The target is the type I restriction modification DNA specificity domain-containing protein from Bacteria, and the sequence shown may be one domain of it. The binder is a nanobody, and each chain is numbered sequentially from its first residue.

Target sequence: MKLIPQKKFFNYFEYLMKKSEDFILFKDLFNIRAGNYLYSNAYQEGITPYITASNKNNGINSRIDLKPEFSKNSITTEKINCTVFYQAENYCASSDINIFNPKFKFNYKIGLFIATVINFNENFRWNYGRQSRVGDSNKIKIKLPIKGNELGPVINIDKLYHREGYIPDFEFMENYIDSLPYGDLLAEIL

Starting design: QVQLQESGGGLVQAGGSLRLSCAASRSIENALSLNWYRQPPGMQRELVATIYFTGKTNYADSVKGRFTISRDRARNTVYLQMNSLKPEDTGVYYCNANIPSPTGRFFIDYWGQGTQVTVSS

The predicted pose of the binder on its target:
Amino acid sequence: MKLIPQKKFFNYFEYLMKKSEDFILFKDLFNIRAGNYLYSNAYQEGITPYITASNKNNGINSRIDLKPEFSKNSITTEKINCTVFYQAENYCASSDINIFNPKFKFNYKIGLFIATVINFNENFRWNYGRQSRVGDSNKIKIKLPIKGNELGPVINIDKLYHREGYIPDFEFMENYIDSLPYGDLLAEIL
Amino acid sequence: QVQLQESGGGLVQAGGSLRLSCAASRSIENALSLNWYRQPPGMQRELVATIYFTGKTNYADSVKGRFTISRDRARNTVYLQMNSLKPEDTGVYYCNANIPSPTGRFFIDYWGQGTQVTVSS
């Protein structure tokens, strides 16, 4: 059995998205909050993940004895290196962390897809880091595949996600994650 | 436009085997996924098996270990090998291909006409 190279998987997605000019404003997908810094004397060892500016262990610096402040099924990024993680547990997070709370029905596959796109998209990470530092995260944009059929793009009359009424193809995002070799997916995202 | 044509359906006794084929009228090399669905009598269409562009496969729990999806790239054809068939496998089986639009902005589902599979007890 031959393993499929990870670069080949991202090249397929990258090729498809290079032809797209359809950007979706990040504020239309997520509410964005910063974490709250906790001094080491404010907590002791416990079970609650404390997310900091770490690029390892899913961003978990330590586990603490405080109640979680932020809900699971969300995405965290650290403001300096723009490393992105999907969070499967309720957590606390430092002030160096932005929390993206989804405004739509959201699952771990969609979260992994978005995290993967951000982590491997150098242009997005560059623009995100700059906008995050200047405090205008409402202008952050991401290219996502849109829903369509034989008649063309599917249009949302309410224009919830895009000025032209395009809708993100969340089913595509799930299918793409499902298409990846299980071991390779876990190694790349975590 | 891509046209999909299924063949290989029929009547078989429980415990038997069938091999379904789905021929595409044009290249489906760039498909994200190639799928088999089935519609049992009086029920909604359900996903049975998928083969992704990566070669990874996925199966409904009810068919795991009994069904195998495969493709022949040279023949532009998708197969479903069905072993150890059960009466509950009875239904119309549909081939599906999920193919990028010419602009790559979205994917389009193409469907075959279906082939009847009947498993007698």

Every structure and every outcome described here comes from computation; nothing has been measured at the bench, so whether any of these designs really binds is unknown.

The starting nanobody sits against helices and loops of the target, using all three of its CDRs. In CDR1, the backbone of binder Asn30 hydrogen-bonds to target Tyr12, and binder Leu32 rests against target Phe172. In CDR2, binder Tyr52, Phe53 and Thr54 lie along target residues that include Tyr12, Asn175 and Ser179, while the side chain of binder Lys56 hydrogen-bonds to the target backbone at Asp178 and Leu180. In CDR3, binder Arg105 forms a salt bridge with target Asp22, binder Phe106 fills a patch made by target Ile146, Gly148, Gly152 and Pro153, and binder Phe107 meets target Leu16 and Phe172. Binder Ile108 and Tyr110 lie near target Glu150. Each variant below carries one mutation and is compared with the reference, meaning the best design so far.

The first variant changes tyrosine 110 to methionine, at the end of CDR3. In the reference, the tyrosine lies against target Glu150. The variant is a better predicted binder and becomes the new reference. Yet the methionine only grazes target Glu150, so the contacts do not explain the gain.

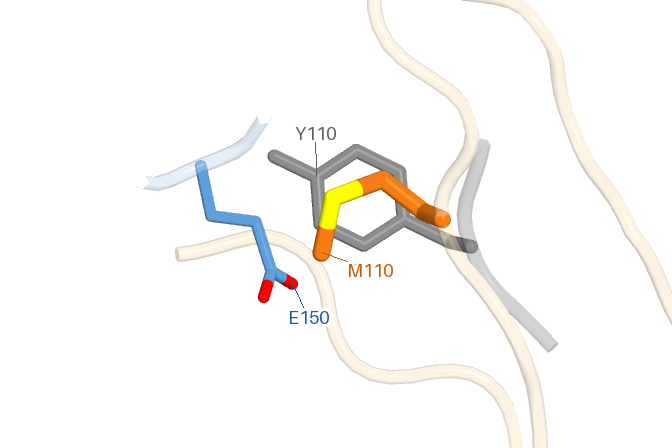
Binder mutation tyrosine 110 to methionine, with the old side chain in gray, the new one in orange and target Glu150 in blue. Each close-up shows one of several predicted models, with close polar atoms joined by dashes; the text goes by what most predictions agree on, which may be fewer bonds.

Next comes arginine 105 to leucine, also in CDR3. The arginine forms a salt bridge with target Asp22 and a hydrogen bond to target Tyr166. Predicted binding is essentially unchanged, and the reference stays. The leucine makes only slight contact with target Lys19, Glu21 and Ile146, but binder Asn30 and Pro100 now touch target Tyr15. Perhaps these new contacts offset the lost charge pairing.

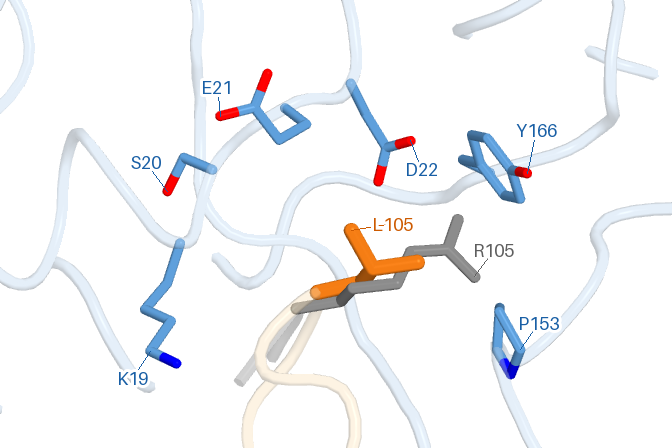
Binder mutation arginine 105 to leucine, near target Lys19, Ser20, Glu21, Asp22, Pro153 and Tyr166.

In CDR1, the third variant takes leucine 32 to valine. The leucine nestles against target Phe172 and Tyr176. This variant is predicted to bind about as well as the reference, which is kept. The valine still meets both aromatic residues and also reaches target Asn175, while binder Asn30 gains contact with target Tyr15. A likely reason is that one small nonpolar side chain stands in for another.

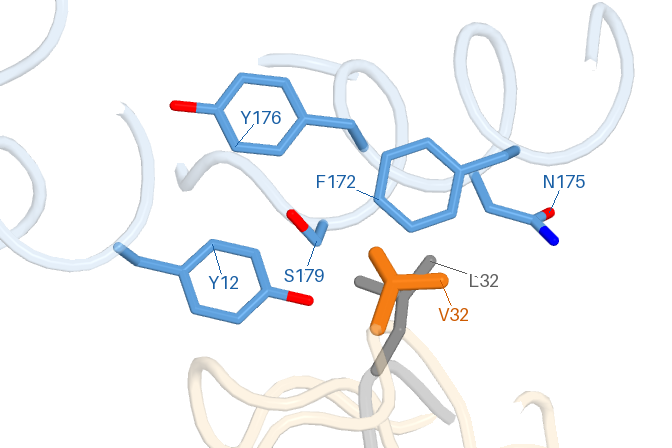
Binder mutation leucine 32 to valine, near target Tyr12, Phe172, Asn175, Tyr176 and Ser179.

Back in CDR3, phenylalanine 106 to arginine is tried. The phenylalanine covers target Ile146, Gly148, Gly152 and Pro153. The mutation is predicted to weaken binding greatly, so it is dropped. The model cannot place this variant reliably, which leaves no new contacts to read. A long, charged side chain probably suits this largely nonpolar patch badly.

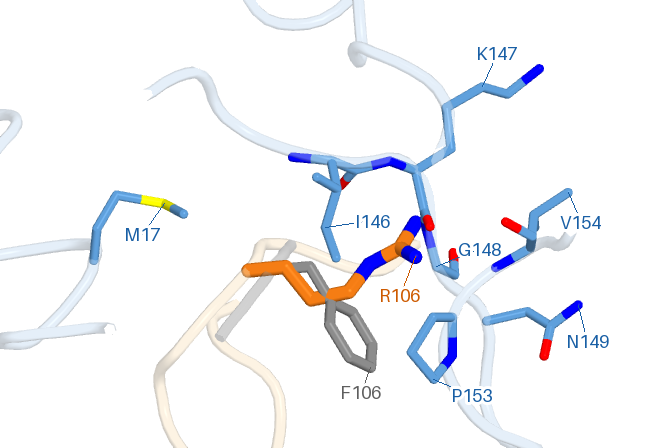
Binder mutation phenylalanine 106 to arginine, laid onto the earlier design's pose, near target Met17, Ile146, Lys147, Gly148, Asn149, Pro153 and Val154.

Position 32 returns, now as leucine 32 to phenylalanine. The reference leucine touches target Phe172 and Tyr176. The variant is predicted to strengthen binding, and it becomes the new reference. The phenylalanine keeps both contacts and adds target Tyr12, Asn175 and Ser179. Its larger aromatic ring plausibly fills more of the space between these residues.

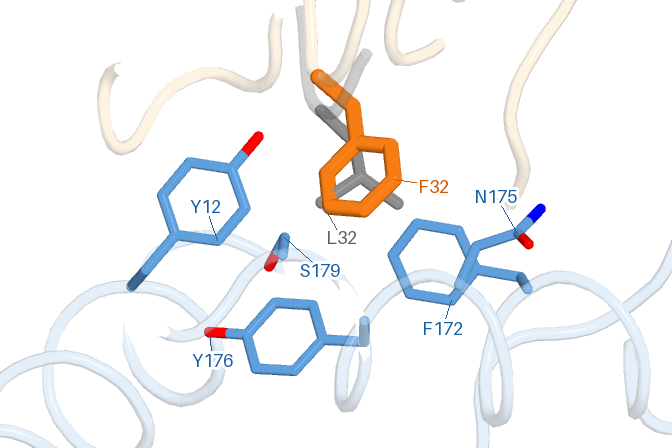
Binder mutation leucine 32 to phenylalanine, near target Tyr12, Phe172, Asn175, Tyr176 and Ser179.

A gentler change at position 106 follows: phenylalanine 106 to tyrosine. The phenylalanine now reaches target Asn149 as well as Ile146, Gly148, Gly152 and Pro153. Predicted binding comes out level, and the reference does not change. The tyrosine holds all of these contacts except Asn149, which binder Ile108 also loses. Keeping an aromatic ring seems to be enough to preserve the fit.

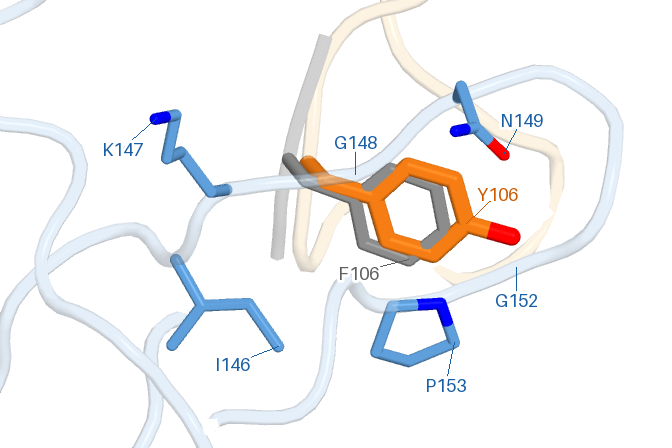
Binder mutation phenylalanine 106 to tyrosine, near target Ile146, Lys147, Gly148, Asn149, Gly152 and Pro153.

The same kind of change is then made in CDR1, phenylalanine 32 to tyrosine. The phenylalanine lies among target Tyr12, Phe172, Asn175, Tyr176 and Ser179. Here the variant is a far poorer predicted binder, and the reference stands. No trustworthy placement comes out of the model, so the contacts are silent. One possibility is that the added polar hydroxyl is poorly accommodated at this spot.

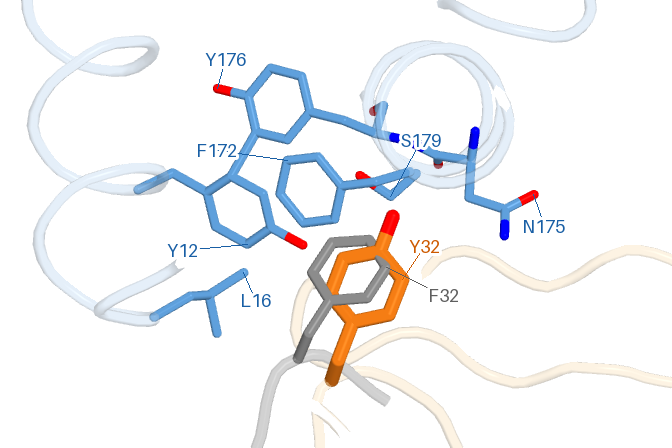
Binder mutation phenylalanine 32 to tyrosine, near target Tyr12, Leu16, Phe172, Asn175, Tyr176 and Ser179.

In CDR3, isoleucine 108 to valine trims a side chain that rests on target Asn149 and Glu150. The variant matches the reference in predicted binding and is not carried forward. The valine touches the same two target residues, as might be expected when one nonpolar side chain replaces another only slightly larger.

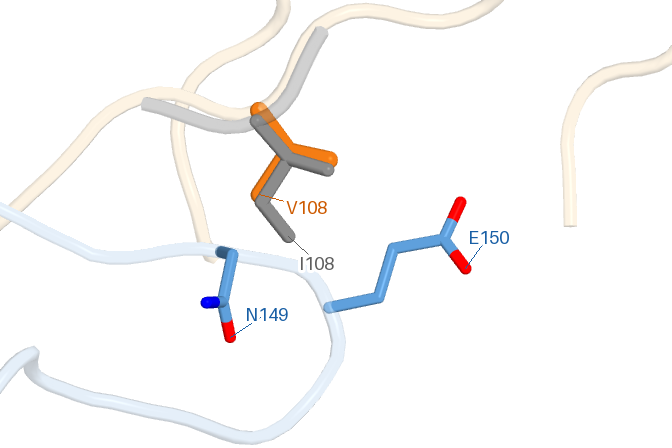
Binder mutation isoleucine 108 to valine, near target Asn149 and Glu150.

The next variant turns to CDR2, with tyrosine 52 to aspartate. The tyrosine lies against target Asp178 and Ser179. Binding is predicted to weaken greatly, and the mutation is discarded. Again the model gives no dependable pose. Placing a negative charge close to target Asp178, also negative, is a likely source of repulsion.

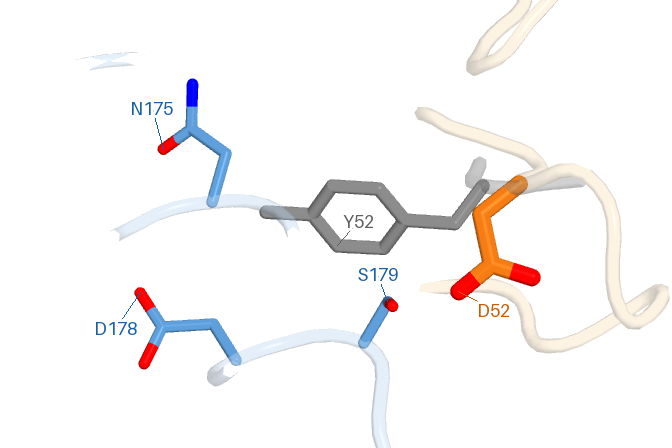
Binder mutation tyrosine 52 to aspartate, near target Asn175, Asp178 and Ser179.

The same tyrosine is now replaced by a neutral residue, tyrosine 52 to asparagine. The starting contacts are again target Asp178 and Ser179. This too is a far poorer predicted binder, and the reference remains. The asparagine hydrogen-bonds to target Ser179, both side chain and backbone, but loses Asp178, and binder Phe32 and Thr54 lose their packing against Ser179. The new hydrogen bonds apparently do not make up for the missing aromatic bulk.

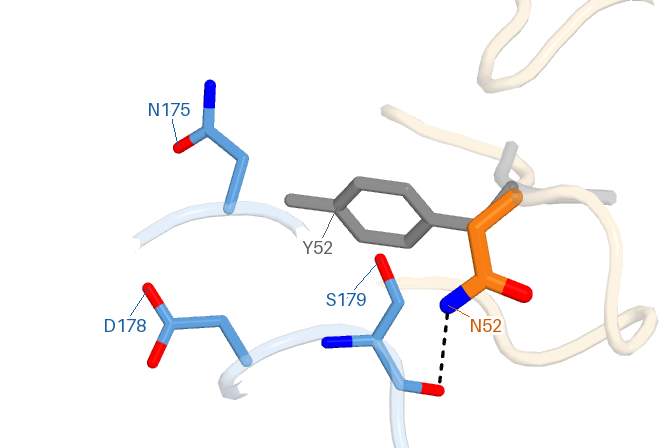
Binder mutation tyrosine 52 to asparagine, near target Asn175, Asp178 and Ser179.

Phenylalanine 107 to methionine is the next CDR3 variant. The phenylalanine contacts target Leu16 and Phe172. The variant is predicted to strengthen binding and takes over as the reference. The methionine touches the same two residues, while binder Asn30 gains target Tyr15, and binder Arg105 gains target Ser20 and a backbone-to-backbone hydrogen bond with target Leu16. The flexible, nonpolar methionine may let its neighbors settle more closely.

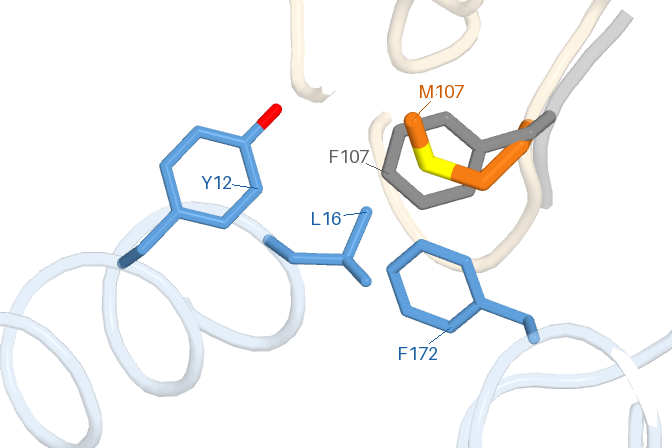
Binder mutation phenylalanine 107 to methionine, near target Tyr12, Leu16 and Phe172.

Beside Phe32 in CDR1, alanine 31 to lysine is tested. The alanine makes only slight contact with target Tyr12. The variant is predicted to bind far more weakly, so the reference is retained. The lysine still does no more than brush Tyr12, but binder Phe32 loses its contacts with that residue, and binder Arg105 loses its backbone hydrogen bond with target Leu16. A long, charged side chain may disturb the neighboring loop.

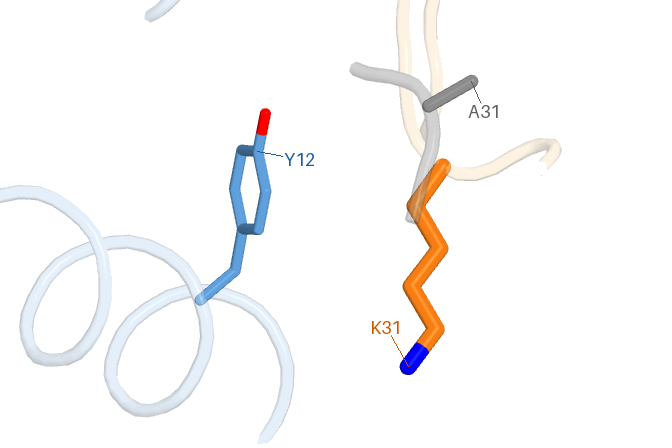
Binder mutation alanine 31 to lysine, near target Tyr12.

Proline 100 to phenylalanine, in CDR3, replaces a residue that leans on target Leu16. The outcome is a much poorer predicted binder, and the mutation goes no further. The phenylalanine itself touches target Tyr12, Tyr15, Lys19 and Phe172, but binder Asn30 loses its hydrogen bond to Tyr12, and binder Arg105 loses contacts with target Leu16 and Ser20. The bulkier side chain probably gains its own contacts at its neighbors' expense.

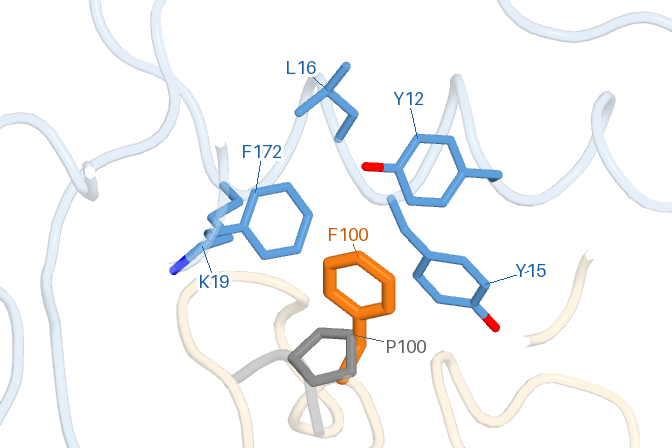
Binder mutation proline 100 to phenylalanine, near target Tyr12, Tyr15, Leu16, Lys19 and Phe172.

In CDR2, phenylalanine 53 to tyrosine alters a side chain that lies on target Tyr12. The variant is predicted to weaken binding, and the reference is unchanged. The tyrosine touches target Phe9 as well as Tyr12, yet binder Asn30 loses target Tyr15, and binder Pro100 and Arg105 lose contacts with target Leu16. The extra hydroxyl may shift the binder slightly.

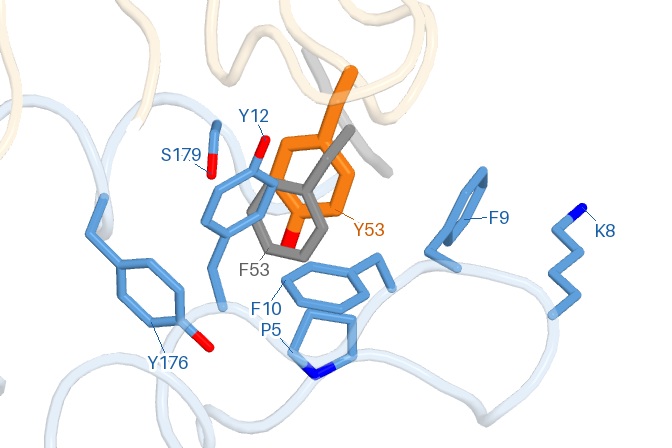
Binder mutation phenylalanine 53 to tyrosine, near target Pro5, Lys8, Phe9, Phe10, Tyr12, Tyr176 and Ser179.

Phenylalanine 32 to serine strips the ring from CDR1. The phenylalanine contacts target Tyr12, Phe172, Asn175, Tyr176 and Ser179, and its backbone hydrogen-bonds to Tyr12. Predicted binding falls sharply, and the reference holds. The serine keeps the backbone bond and touches Tyr12 and Phe172, but not the other three. Binder Arg105 gains a salt bridge with target Glu21, which evidently does not compensate. The small, polar side chain likely leaves space unfilled.

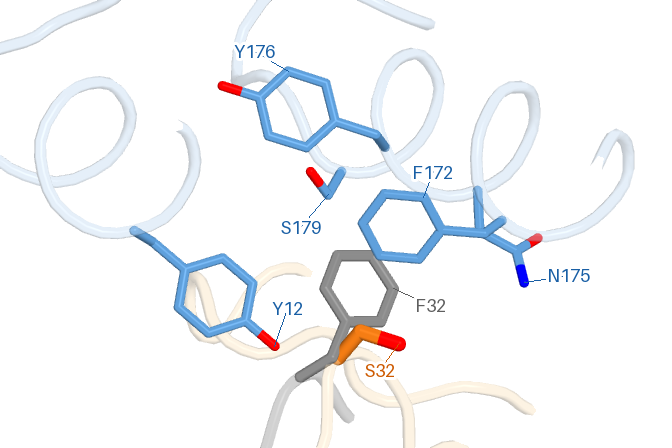
Binder mutation phenylalanine 32 to serine, near target Tyr12, Phe172, Asn175, Tyr176 and Ser179.

Phenylalanine 53 to asparagine also removes a ring, one that rests on target Tyr12. The variant is a poorer predicted binder and is set aside. The asparagine has little contact with Tyr12, and the backbone of binder Phe32 loses its hydrogen bond there, although binder Arg105 again pairs with target Glu21. A small polar side chain is probably a weak partner for an aromatic one.

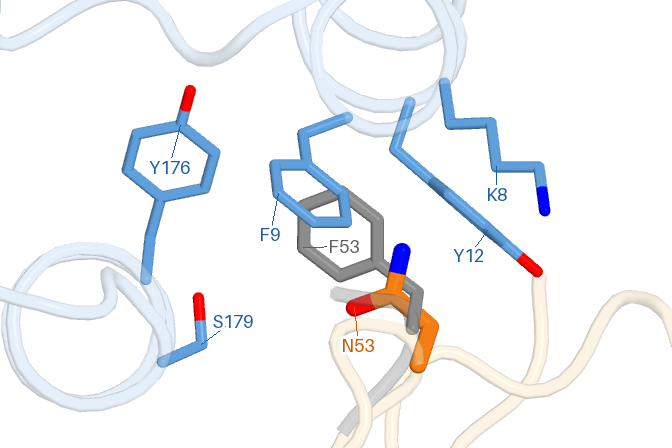
Binder mutation phenylalanine 53 to asparagine, near target Lys8, Phe9, Tyr12, Tyr176 and Ser179.

The last variant is lysine 56 to leucine, in CDR2. The lysine side chain hydrogen-bonds to the target backbone at Asp178 and Leu180 and lies against Ser179. The mutation is predicted to weaken binding, and the reference stays in place. The leucine still touches Ser179 but, being nonpolar, cannot form those hydrogen bonds. That loss is the likeliest reason.

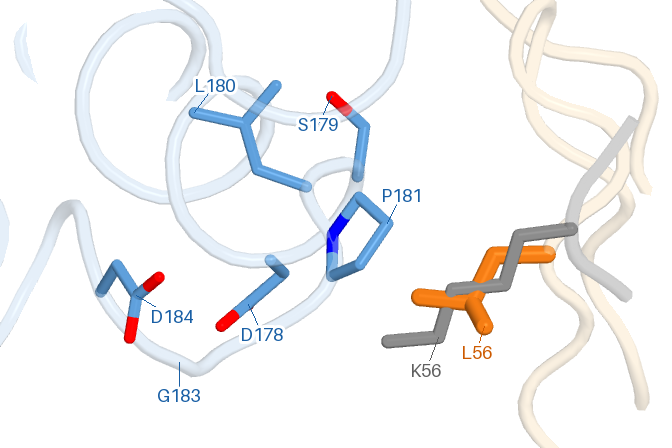
Binder mutation lysine 56 to leucine, near target Asp178, Ser179, Leu180, Pro181, Gly183 and Asp184.

The overall best is therefore the starting design with three mutations: tyrosine 110 to methionine, leucine 32 to phenylalanine and phenylalanine 107 to methionine. It is a far better predicted binder than the start.

Final design: QVQLQESGGGLVQAGGSLRLSCAASRSIENAFSLNWYRQPPGMQRELVATIYFTGKTNYADSVKGRFTISRDRARNTVYLQMNSLKPEDTGVYYCNANIPSPTGRFMIDMWGQGTQVTVSS

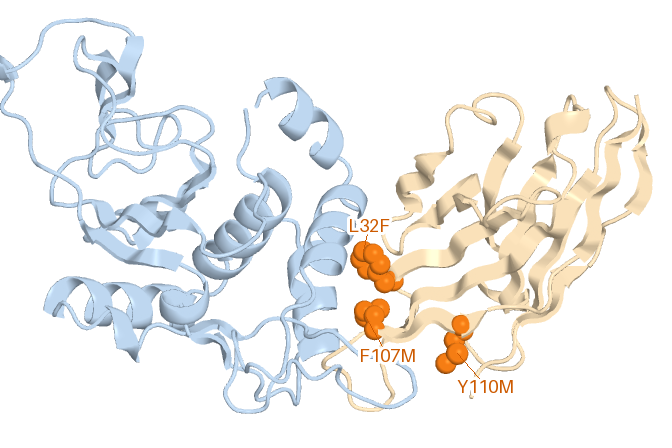
The whole final complex, with the target in pale blue, the binder in pale orange, and the side chains that differ from the start as orange spheres.

What does this target want from a binder? The predictions favor a phenylalanine at binder position 32, set among target Tyr12, Phe172, Asn175, Tyr176 and Ser179. Leucine and valine are tolerated there but less favored, while tyrosine and serine are strongly disfavored. Position 52 favors tyrosine over aspartate or asparagine, and position 53 favors phenylalanine over tyrosine or asparagine. Position 56 favors a lysine that can hydrogen-bond to the target backbone.

In CDR3, position 106 needs an aromatic side chain, either phenylalanine or tyrosine, against the patch around target Ile146 and Pro153, and an arginine should be avoided. Position 107 favors methionine over phenylalanine, and position 108 accepts isoleucine or valine. Methionine is also favored at position 110, for reasons the contacts do not show. Arginine 105 makes an attractive salt bridge, but leucine did as well in the early reference, so its importance remains open. Finally, the predictions advise against a lysine at position 31 or a phenylalanine at position 100: a side chain can gain contacts of its own and still cost the interface more than it brings.